The surface that this binder covers on its target, a DUF1642 domain-containing protein, is made of a short stretch of helix, several loops and a few strand residues. The helix presents a leucine and a valine beside a pair of arginines, while the loops offer a tryptophan, exposed backbone groups and several aspartates. The binder is a 63-residue minibinder that meets this surface with its first two helices.

Target sequence: MEIIDKTKDKKEEQWQLGDVVKNSNDNFGLIVKDNNGNYCLMDITPNDNNTYRTDNTGIWGCAKTTLPELQHRRSLVDDTWHKVNAKLVIE

Starting binder sequence: SLRQAVEDVMIEQRPYLAAGKVSKREANNFQRYIDTLERKGVSPEELAEARRMLKRAKELANQ

A model of the two together, with the target as the first chain:
């Protein structure tokens, strides 16, 4: 019997700097690092007329010192976030 | 911990409430966070402040 291990797909679910994630409520987040070196899930969900939030209301939750902690703490309140392939189009 | 997660949710929402500007999307997200925490076993007592904040957020989102 041949065993095919697909656990490397689970490794791709770990959040990394620059990843874009989407939740089941059509919110989009970008994994960024703030000026203090902490990791944030930045809200990049388009609003009407392409407006975005740019202060403390511009991130989901709080900044964390590590990526695993950021992902874990977010998953406690919303476990529907998943990585997506996203592109920024400048026209 | 779940207690820290409740605090994370409230910290996230306080600036929206202070500004008096809460969108329906933001209020929906807040509702979903509280529902998730309740499903994971957080008691009504531990959620009481967060639920008051949610009620305020919904009021602001519908004005």
């Amino acid at each position: 019997m041949e065993i095919i291990d697909k656990t490397k797909d689970k490794k791709e679910e770990q959040w990394q700097l620059g990843d874009v994630v989407k939740n089941s409520n059509d919110n989009f987040g970008l994994i960024v690092k703030d000026n203090n070196g902490n990791y944030c899930l930045m809200d990049i969900t388009p609003n009407d007329n392409n407006t975005y939030r740019t202060d403390n209301t511009g991130i989901w939750g709080c900044a964390k010192t590590t990526l695993p902690e950021l992902q874990h703490r977010r998953s406690l309140v919303d476990d529907t976030w998943h990585k997506v392939n996203a592109k920024l189009v400048i026209e | 911990s779940l207690r820290q997660a409740v605090e994370d949710v409230m910290i996230e929402q306080r600036p929206y409430l202070a500004a008096g500007k809460v969108s329906k999307r933001e209020a929906n997200n807040f509702q979903r966070y509280i529902d998730t925490l309740e499903r994971k076993g957080v008691s009504p007592e531990e959620l009481a402040e967060a639920r008051r904040m949610l009620k305020r957020a919904k009021e602001l989102a519908n004005q």

All the structures and binding outcomes described here come from computation, and none has been measured. Each variant is made by mutating the parent sequence, meaning the best binder design up to that point, and is compared with it.

## Variant 1: D8Q

Against the target, the D8Q variant is predicted to perform worse than the parent sequence. Binder D8, on the first helix, forms salt bridges with target K64 and R73. Glutamine can still make hydrogen bonds but has no charge to offer this basic pair, and the variant cannot be placed reliably on the target. The lost charge is the likely cause, and D8 stays.

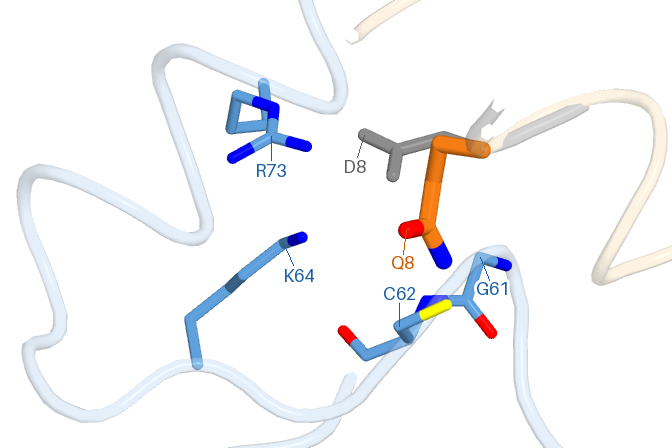
D8Q is overlaid on the parent's pose near target K64 and R73, with the old side chain in gray, the new one in orange and target residues in blue. Only one of the repeated predictions is pictured each time, with dashes for its possible hydrogen bonds; the text counts only contacts that most of the models share.

## Variant 2: S1P+Y33R+T36A

With S1P+Y33R+T36A in place, the binder is expected to hold the target more loosely. In the parent, the terminal S1 only grazes target L76. On the second helix, binder Y33 lies against target W60, V77 and D78, and binder T36 rests on target V77 and hydrogen-bonds to its backbone. Alanine lacks the hydroxyl for such a bond, and arginine brings charge to a partly nonpolar patch. The variant has no well-defined binding mode, so the blame cannot be apportioned. It is set aside.

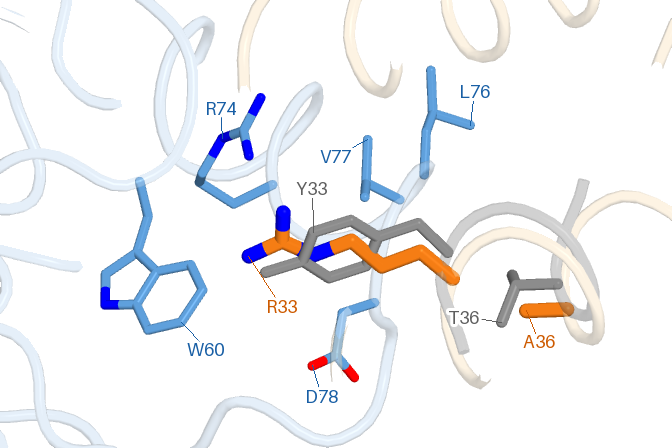
Y33R and T36A are shown with target W60, V77 and D78.

## Variant 3: Y33N

Carrying Y33N, the design is predicted to be a far stronger binder than the parent sequence. Where the tyrosine spans target W60, V77 and D78, the smaller asparagine touches only V77, and binder I11 also loses its contact with target C62. The contacts alone do not explain the gain. One possibility is that a large side chain here crowds the interface and a compact one lets the second helix sit better. Y33N joins the parent sequence.

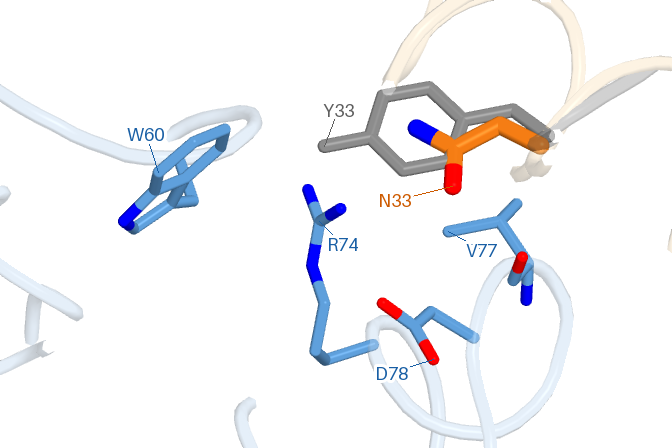
Y33N is shown among target W60, R74, V77 and D78.

## Variant 4: E12Y

The E12Y variant performs far worse in the prediction than the parent sequence. Binder E12, on the first helix, lies against target W60, hydrogen-bonds to the backbone of target G61 and pairs with target R74. With tyrosine, no dependable arrangement of the complex emerges. A bulky neutral ring is presumably a poor substitute for a carboxylate that serves both a backbone group and a cation. The glutamate is kept.

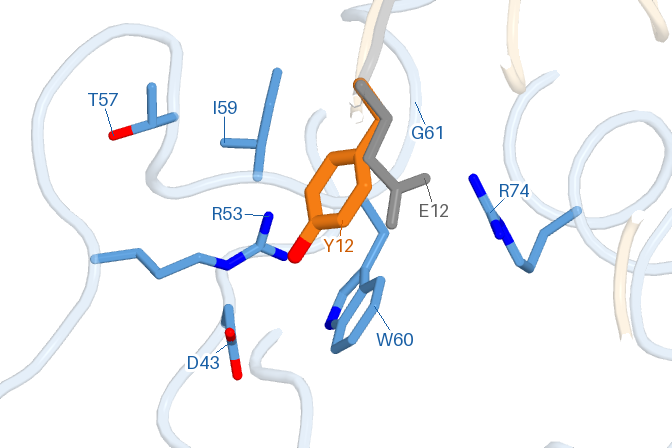
E12Y is laid onto the parent's pose beside target W60, G61 and R74.

## Variant 5: A5L

Once A5L is introduced, the modelled binding is much looser. Binder A5, early in the first helix, sets its methyl group against target L76. Leucine is also nonpolar, yet the variant finds no clear seat on the target. This suggests that the helices approach too closely here to admit a larger side chain, however well its chemistry matches. The parent retains alanine.

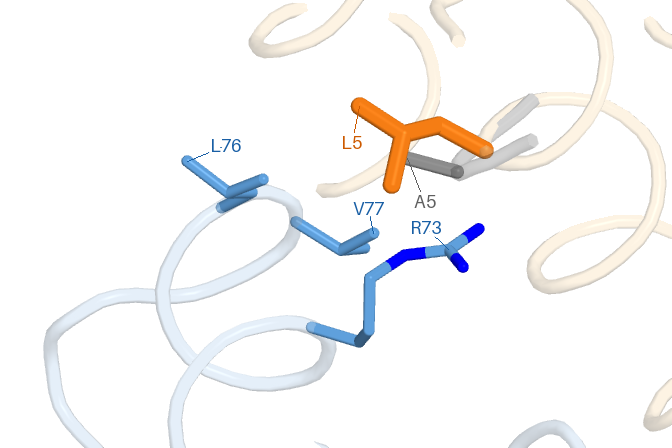
A5L is shown with target R73, L76 and V77.

## Variant 6: L37K

With L37K, the design is expected to be a far weaker binder than the parent sequence. Binder L37, on the second helix, is one of the residues gathered around target V77. Lysine would put a charge next to that valine, probably at the cost of stripping water from the amino group. The variant's position on the target is uncertain, and leucine stays.

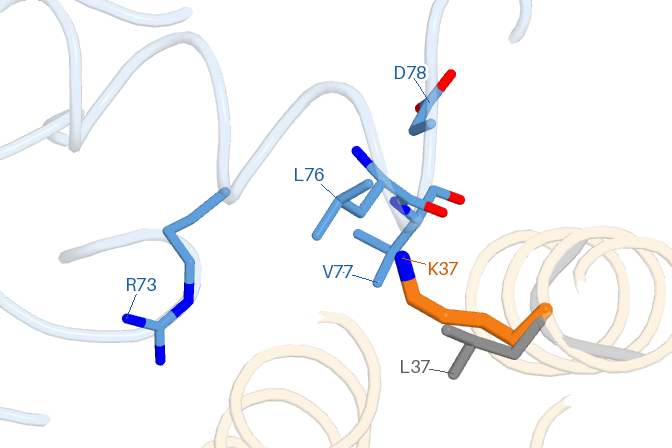
L37K is superposed on the parent's pose near target L76, V77 and D78.

## Variant 7: V9F+R25N+R32H

Against the target, V9F+R25N+R32H is computed to fare far worse than the parent sequence. Binder V9, on the first helix, touches target V77. On the second helix, binder R25 forms a salt bridge with target D43 and hydrogen-bonds to target N27 and N47, while binder R32 pairs with target D78 and hydrogen-bonds to target S24 and T80. Phenylalanine may overfill the valine's space, and the other mutations shorten far-reaching cationic side chains. No settled complex is available to separate these effects, and none of the mutations is kept.

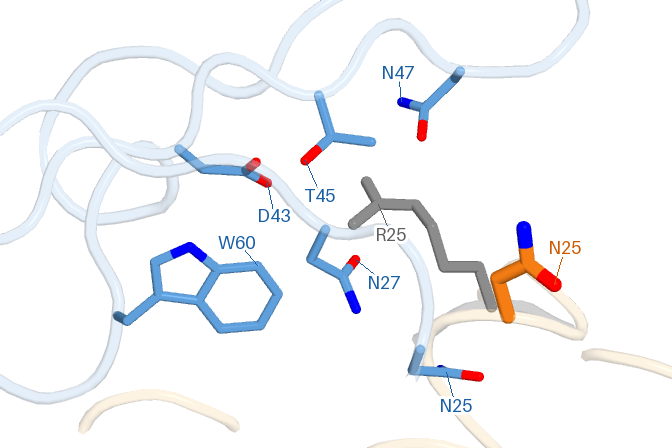
R25N is placed on the parent's pose with target N27, D43, T45 and N47.

## Variant 8: V9P+R25M+K40E

With V9P+R25M+K40E in place, the binder is predicted to hold the target much more loosely. Proline tends to distort a helix, here just where binder V9 meets target V77. Methionine cannot reproduce the polar bonds from binder R25 to target N27 and D43. Binder K40, late in the second helix, leans on target L76, and a glutamate there would bring negative charge toward target D78 and D79. Any of these could explain why the variant lacks a reliable placement. The parent is unchanged.

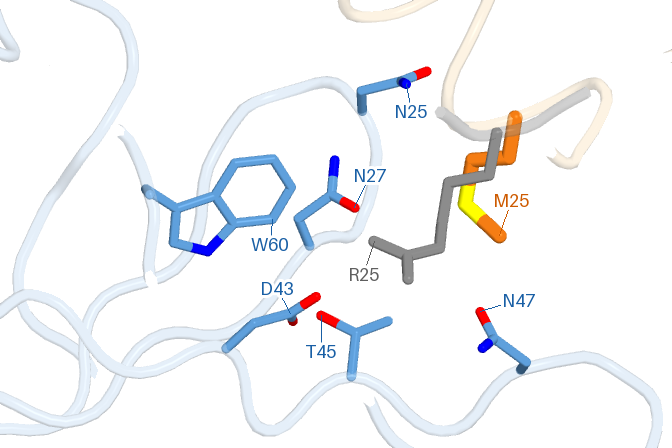
R25M is overlaid on the parent's pose near target N27, D43 and T45.

## Variant 9: E26R

Carrying E26R, the design is modelled as a far stronger binder than the parent sequence. Binder E26, on the second helix, does no more than brush target R53 in the parent. Arginine forms a salt bridge with target D43, hydrogen-bonds to the backbone of target I59 and lies against target W60. Its length and flat, charged tip appear well suited to a site that combines a carboxylate, a backbone carbonyl and an aromatic ring.

Elsewhere, binder D8 and I11 gain contact with target C62, while some interactions lapse, including the hydrogen bond from binder R25 to target N47. E26R is carried forward with Y33N.

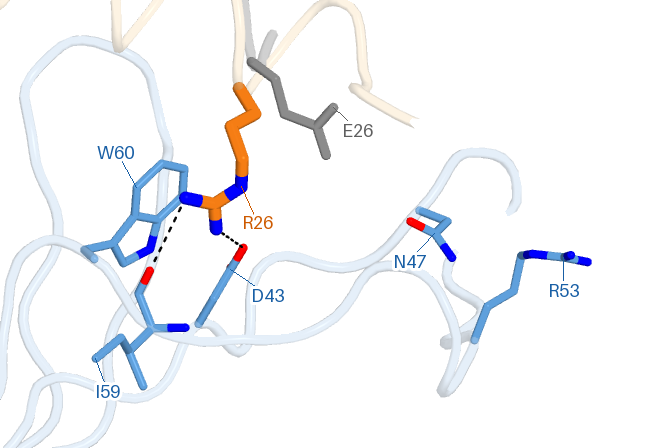
E26R is shown with target D43, R53, I59 and W60.

## Variant 10: R32H

The R32H variant is predicted to perform on par with the parent sequence. In this parent, binder R32 hydrogen-bonds to target S24 and touches target N25. Histidine instead rests against target D78 and hydrogen-bonds to it. The exchange seems to be an even one, and the parent keeps arginine.

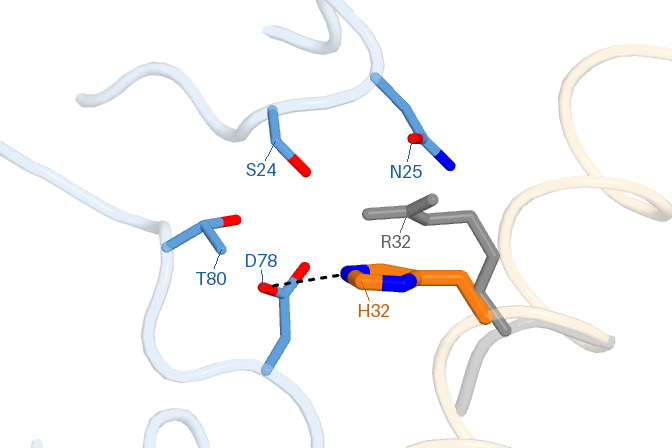
R32H is shown between target S24, N25, D78 and T80.

## Variant 11: K40L

Once K40L is introduced, the binder is expected to bind more loosely. Binder K40 at this stage hydrogen-bonds to the backbone of target L76, whereas leucine scarcely reaches that residue. Lysine's amino group probably suits the exposed carbonyls at the end of the target helix, and leucine offers little nonpolar contact in return. Lysine stays.

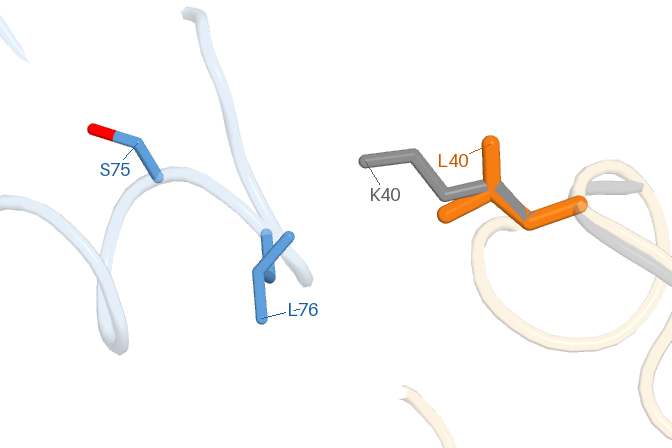
K40L is shown next to target S75 and L76.

## Variant 12: E12R+Y16A+N29G

Carrying E12R+Y16A+N29G, the design is predicted to be a far weaker binder than the parent sequence. E12R reverses the charge facing target R74. Y16A cuts back a first-helix residue that hydrogen-bonds to the backbone of target G58. N29G removes a side chain that bonds to target N23 and N27 and touches target W60, and glycine may also loosen the second helix. The complex is left poorly defined, with no single mutation identifiable as the cause, and the variant is dropped.

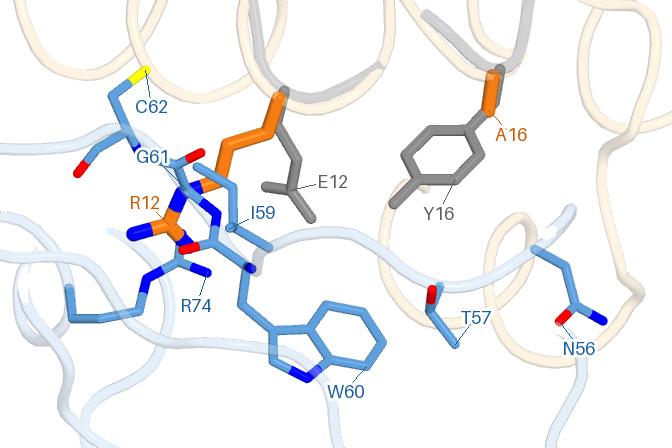
E12R and Y16A are laid onto the parent's pose near target T57, W60, G61 and R74.

## Variant 13: R32F

Against the target, the R32F variant is computed to do about as well as the parent sequence. Phenylalanine gives up the arginine's contacts with target S24 and N25 and settles against target D78. Since arginine, histidine and phenylalanine fare alike, binder position 32 appears to need neither a charge nor a hydrogen bond. The parent is unchanged.

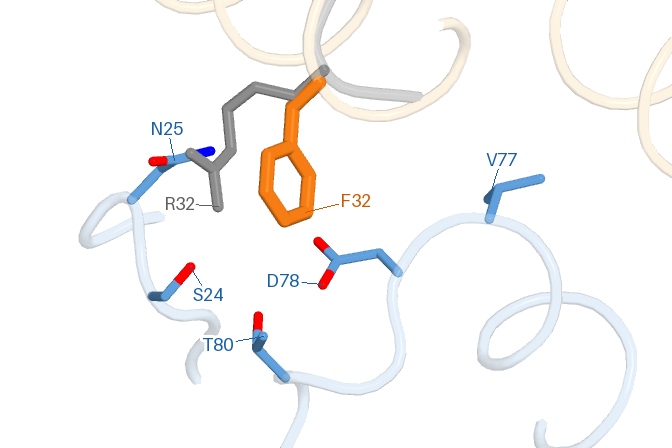
R32F is shown with target S24, N25 and D78.

## Variant 14: Q4E

With Q4E in place, the modelled binding is much as before. Binder Q4, on the first helix, lies against target R73 and makes a backbone hydrogen bond with it. Glutamate preserves both interactions and adds a salt bridge. The new pair may be worth little because binder D8 already engages that arginine, or because water competes for the charges. Q4E is not retained.

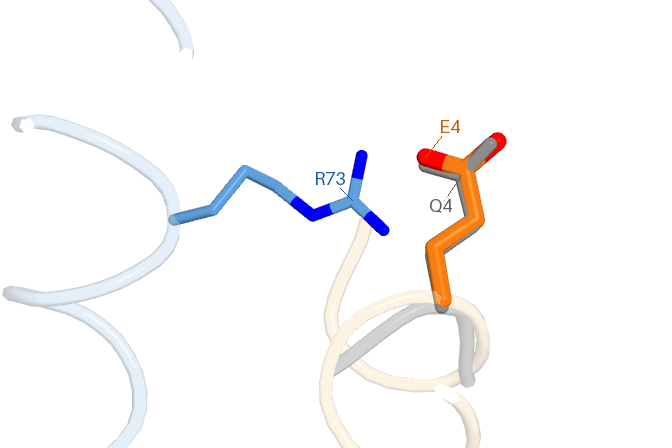
Q4E is shown beside target R73.

## Variant 15: R25Q

Carrying R25Q, the design is expected to bind about as strongly as the parent sequence. Binder R25 hydrogen-bonds to target N27 and rests on target N27 and T45, while glutamine only skims the surrounding surface. Binder Y16 gains a hydrogen bond to the backbone of target I59, and binder Q4 loses its bond to target R73. With binder R26 engaging target D43, the neighbouring arginine seems dispensable, although it remains in the parent.

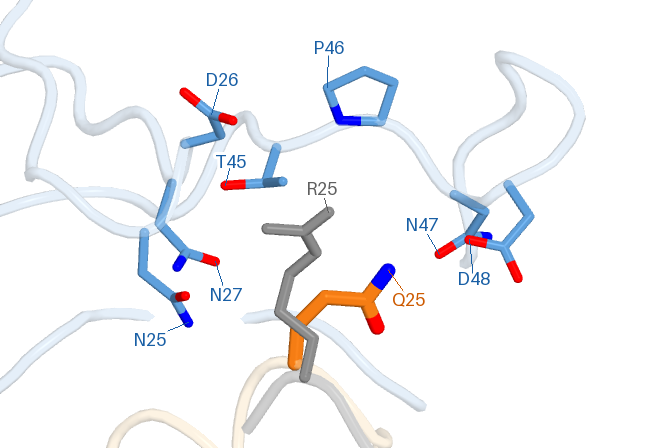
R25Q is shown with target N27, T45, P46 and D48.

## Variant 16: K21V

The K21V variant is predicted to match the parent sequence. Binder K21, in the loop between the first two helices, forms a salt bridge with target D55 but also sits near the positive charge of target R53. Valine makes only glancing contact with target D55 and N56. An attraction and a repulsion disappear together and plausibly cancel. The lysine is kept.

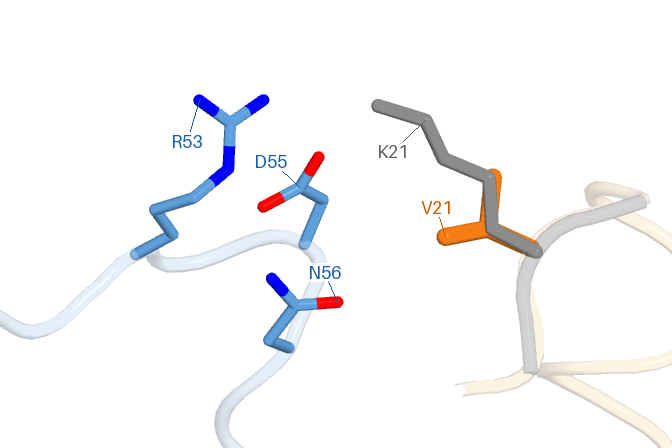
K21V is shown near target R53, D55 and N56.

## Variant 17: P15A+R32F+V42A

Once P15A+R32F+V42A is introduced, the binder is predicted to bind the target more tightly. Binder P15, on the first helix, has no lasting contact in the parent, whereas A15 makes a backbone hydrogen bond with target N56. Binder F32 lies against target D78, and binder position 42, in a loop, has no consistent contact before or after.

The interface also shifts. Binder Y16 gains contact with target T57, and binder K40 settles against target L76 and pairs with target D79. Binder K21 is no longer close to target R53, while binder E12 loses its contacts with target W60 and R74. R32F made little difference alone, and replacing a helical proline is a plausible source of the gain, but P15A is not tested separately. All three mutations enter the parent sequence.

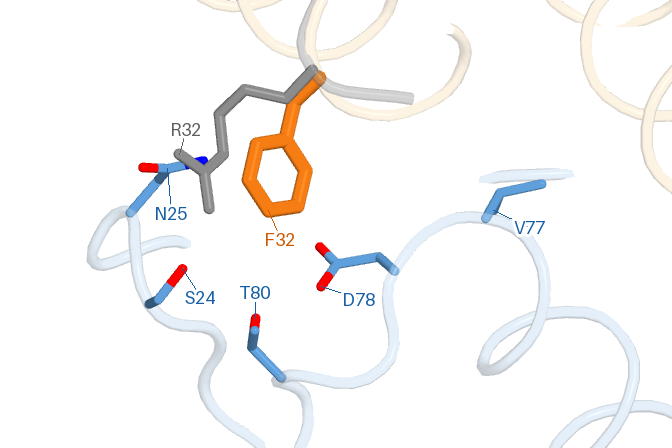
R32F is shown in this variant with target S24, N25, V77 and D78.

## Variant 18: D8R+Y16A+R25K

Carrying D8R+Y16A+R25K, the design is modelled as a far weaker binder than the parent sequence. D8R puts a cation where the aspartate pairs with target K64 and R73. Y16A removes a ring that lies along target D55, N56 and T57. R25K keeps the charge facing target D43 but changes the group that bonds to target N27. The variant cannot be positioned with any certainty. A harmful charge reversal would agree with the D8Q result, though the other mutations may contribute, and none is kept.

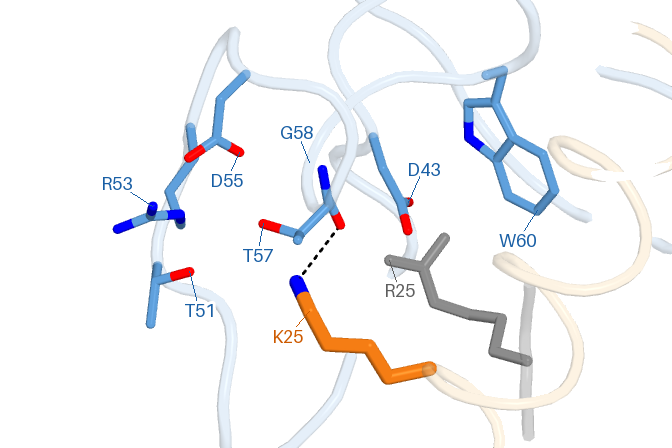
R25K is shown with target D43, R53, D55 and W60.

## Variant 19: K40H

Against the target, the K40H variant is predicted to perform far worse than the parent sequence. Binder K40 now lies against target L76 and D79 and forms a salt bridge with the latter. Histidine, shorter and mostly uncharged, hardly meets target L76 and loses target D79 altogether. Binder N33 also parts from target V77, and binder R25 from target W60. The salt bridge between binder E12 and target R74 returns but evidently does not compensate. As with K40L, the position seems to need lysine's reach and charge, and K40 stays.

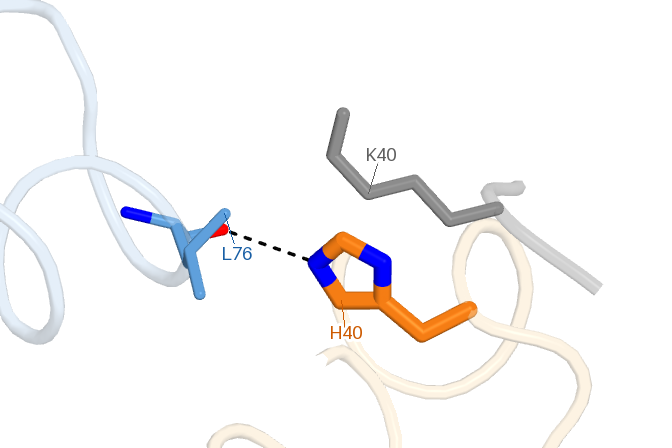
K40H is shown beside target L76, with the parent binder laid onto the variant's pose.

## The resulting design

The best design overall carries P15A+E26R+R32F+Y33N+V42A. It is predicted to bind far better than the starting design, and its interface is modelled with confidence.

Final binder sequence: SLRQAVEDVMIEQRAYLAAGKVSKRRANNFQFNIDTLERKGASPEELAEARRMLKRAKELANQ

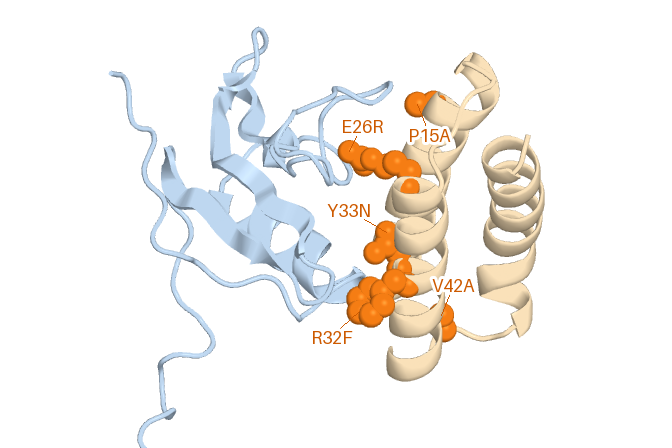
The whole final complex is shown with the target in pale blue, the binder in pale orange and the side chains that differ from the start as orange spheres.

## What the target wants from a binder

Around target L76 and V77, the predictions favor a close fit from side chains of modest size, supplied by binder A5, V9, N33, T36 and L37. Single mutations support keeping position 5 small and position 37 nonpolar, and strongly favor asparagine over tyrosine at position 33. The case for binder V9 and T36 rests on their contacts and on combined mutations.

Beyond that patch, the predictions favor locally matched charges. These are aspartate at binder position 8 for target K64 and R73, arginine at binder position 26 for target D43, D55 and W60, and lysine at binder position 40 for target L76 and D79. Glutamate at binder position 12 is also favored, and in the final design it holds the backbone of target G61. Binder A15 and Y16 meet the target loop around N56, though neither contribution is isolated.

Binder positions 4, 21, 25 and 32 tolerate the single substitutions tried, so a visible salt bridge or hydrogen bond need not add to predicted affinity. The changes to avoid, according to the predictions, are extra bulk at binder position 5, an aromatic ring at 12 or 33, a positive charge at 37, and loss of the charged side chains at 8, 26 and 40.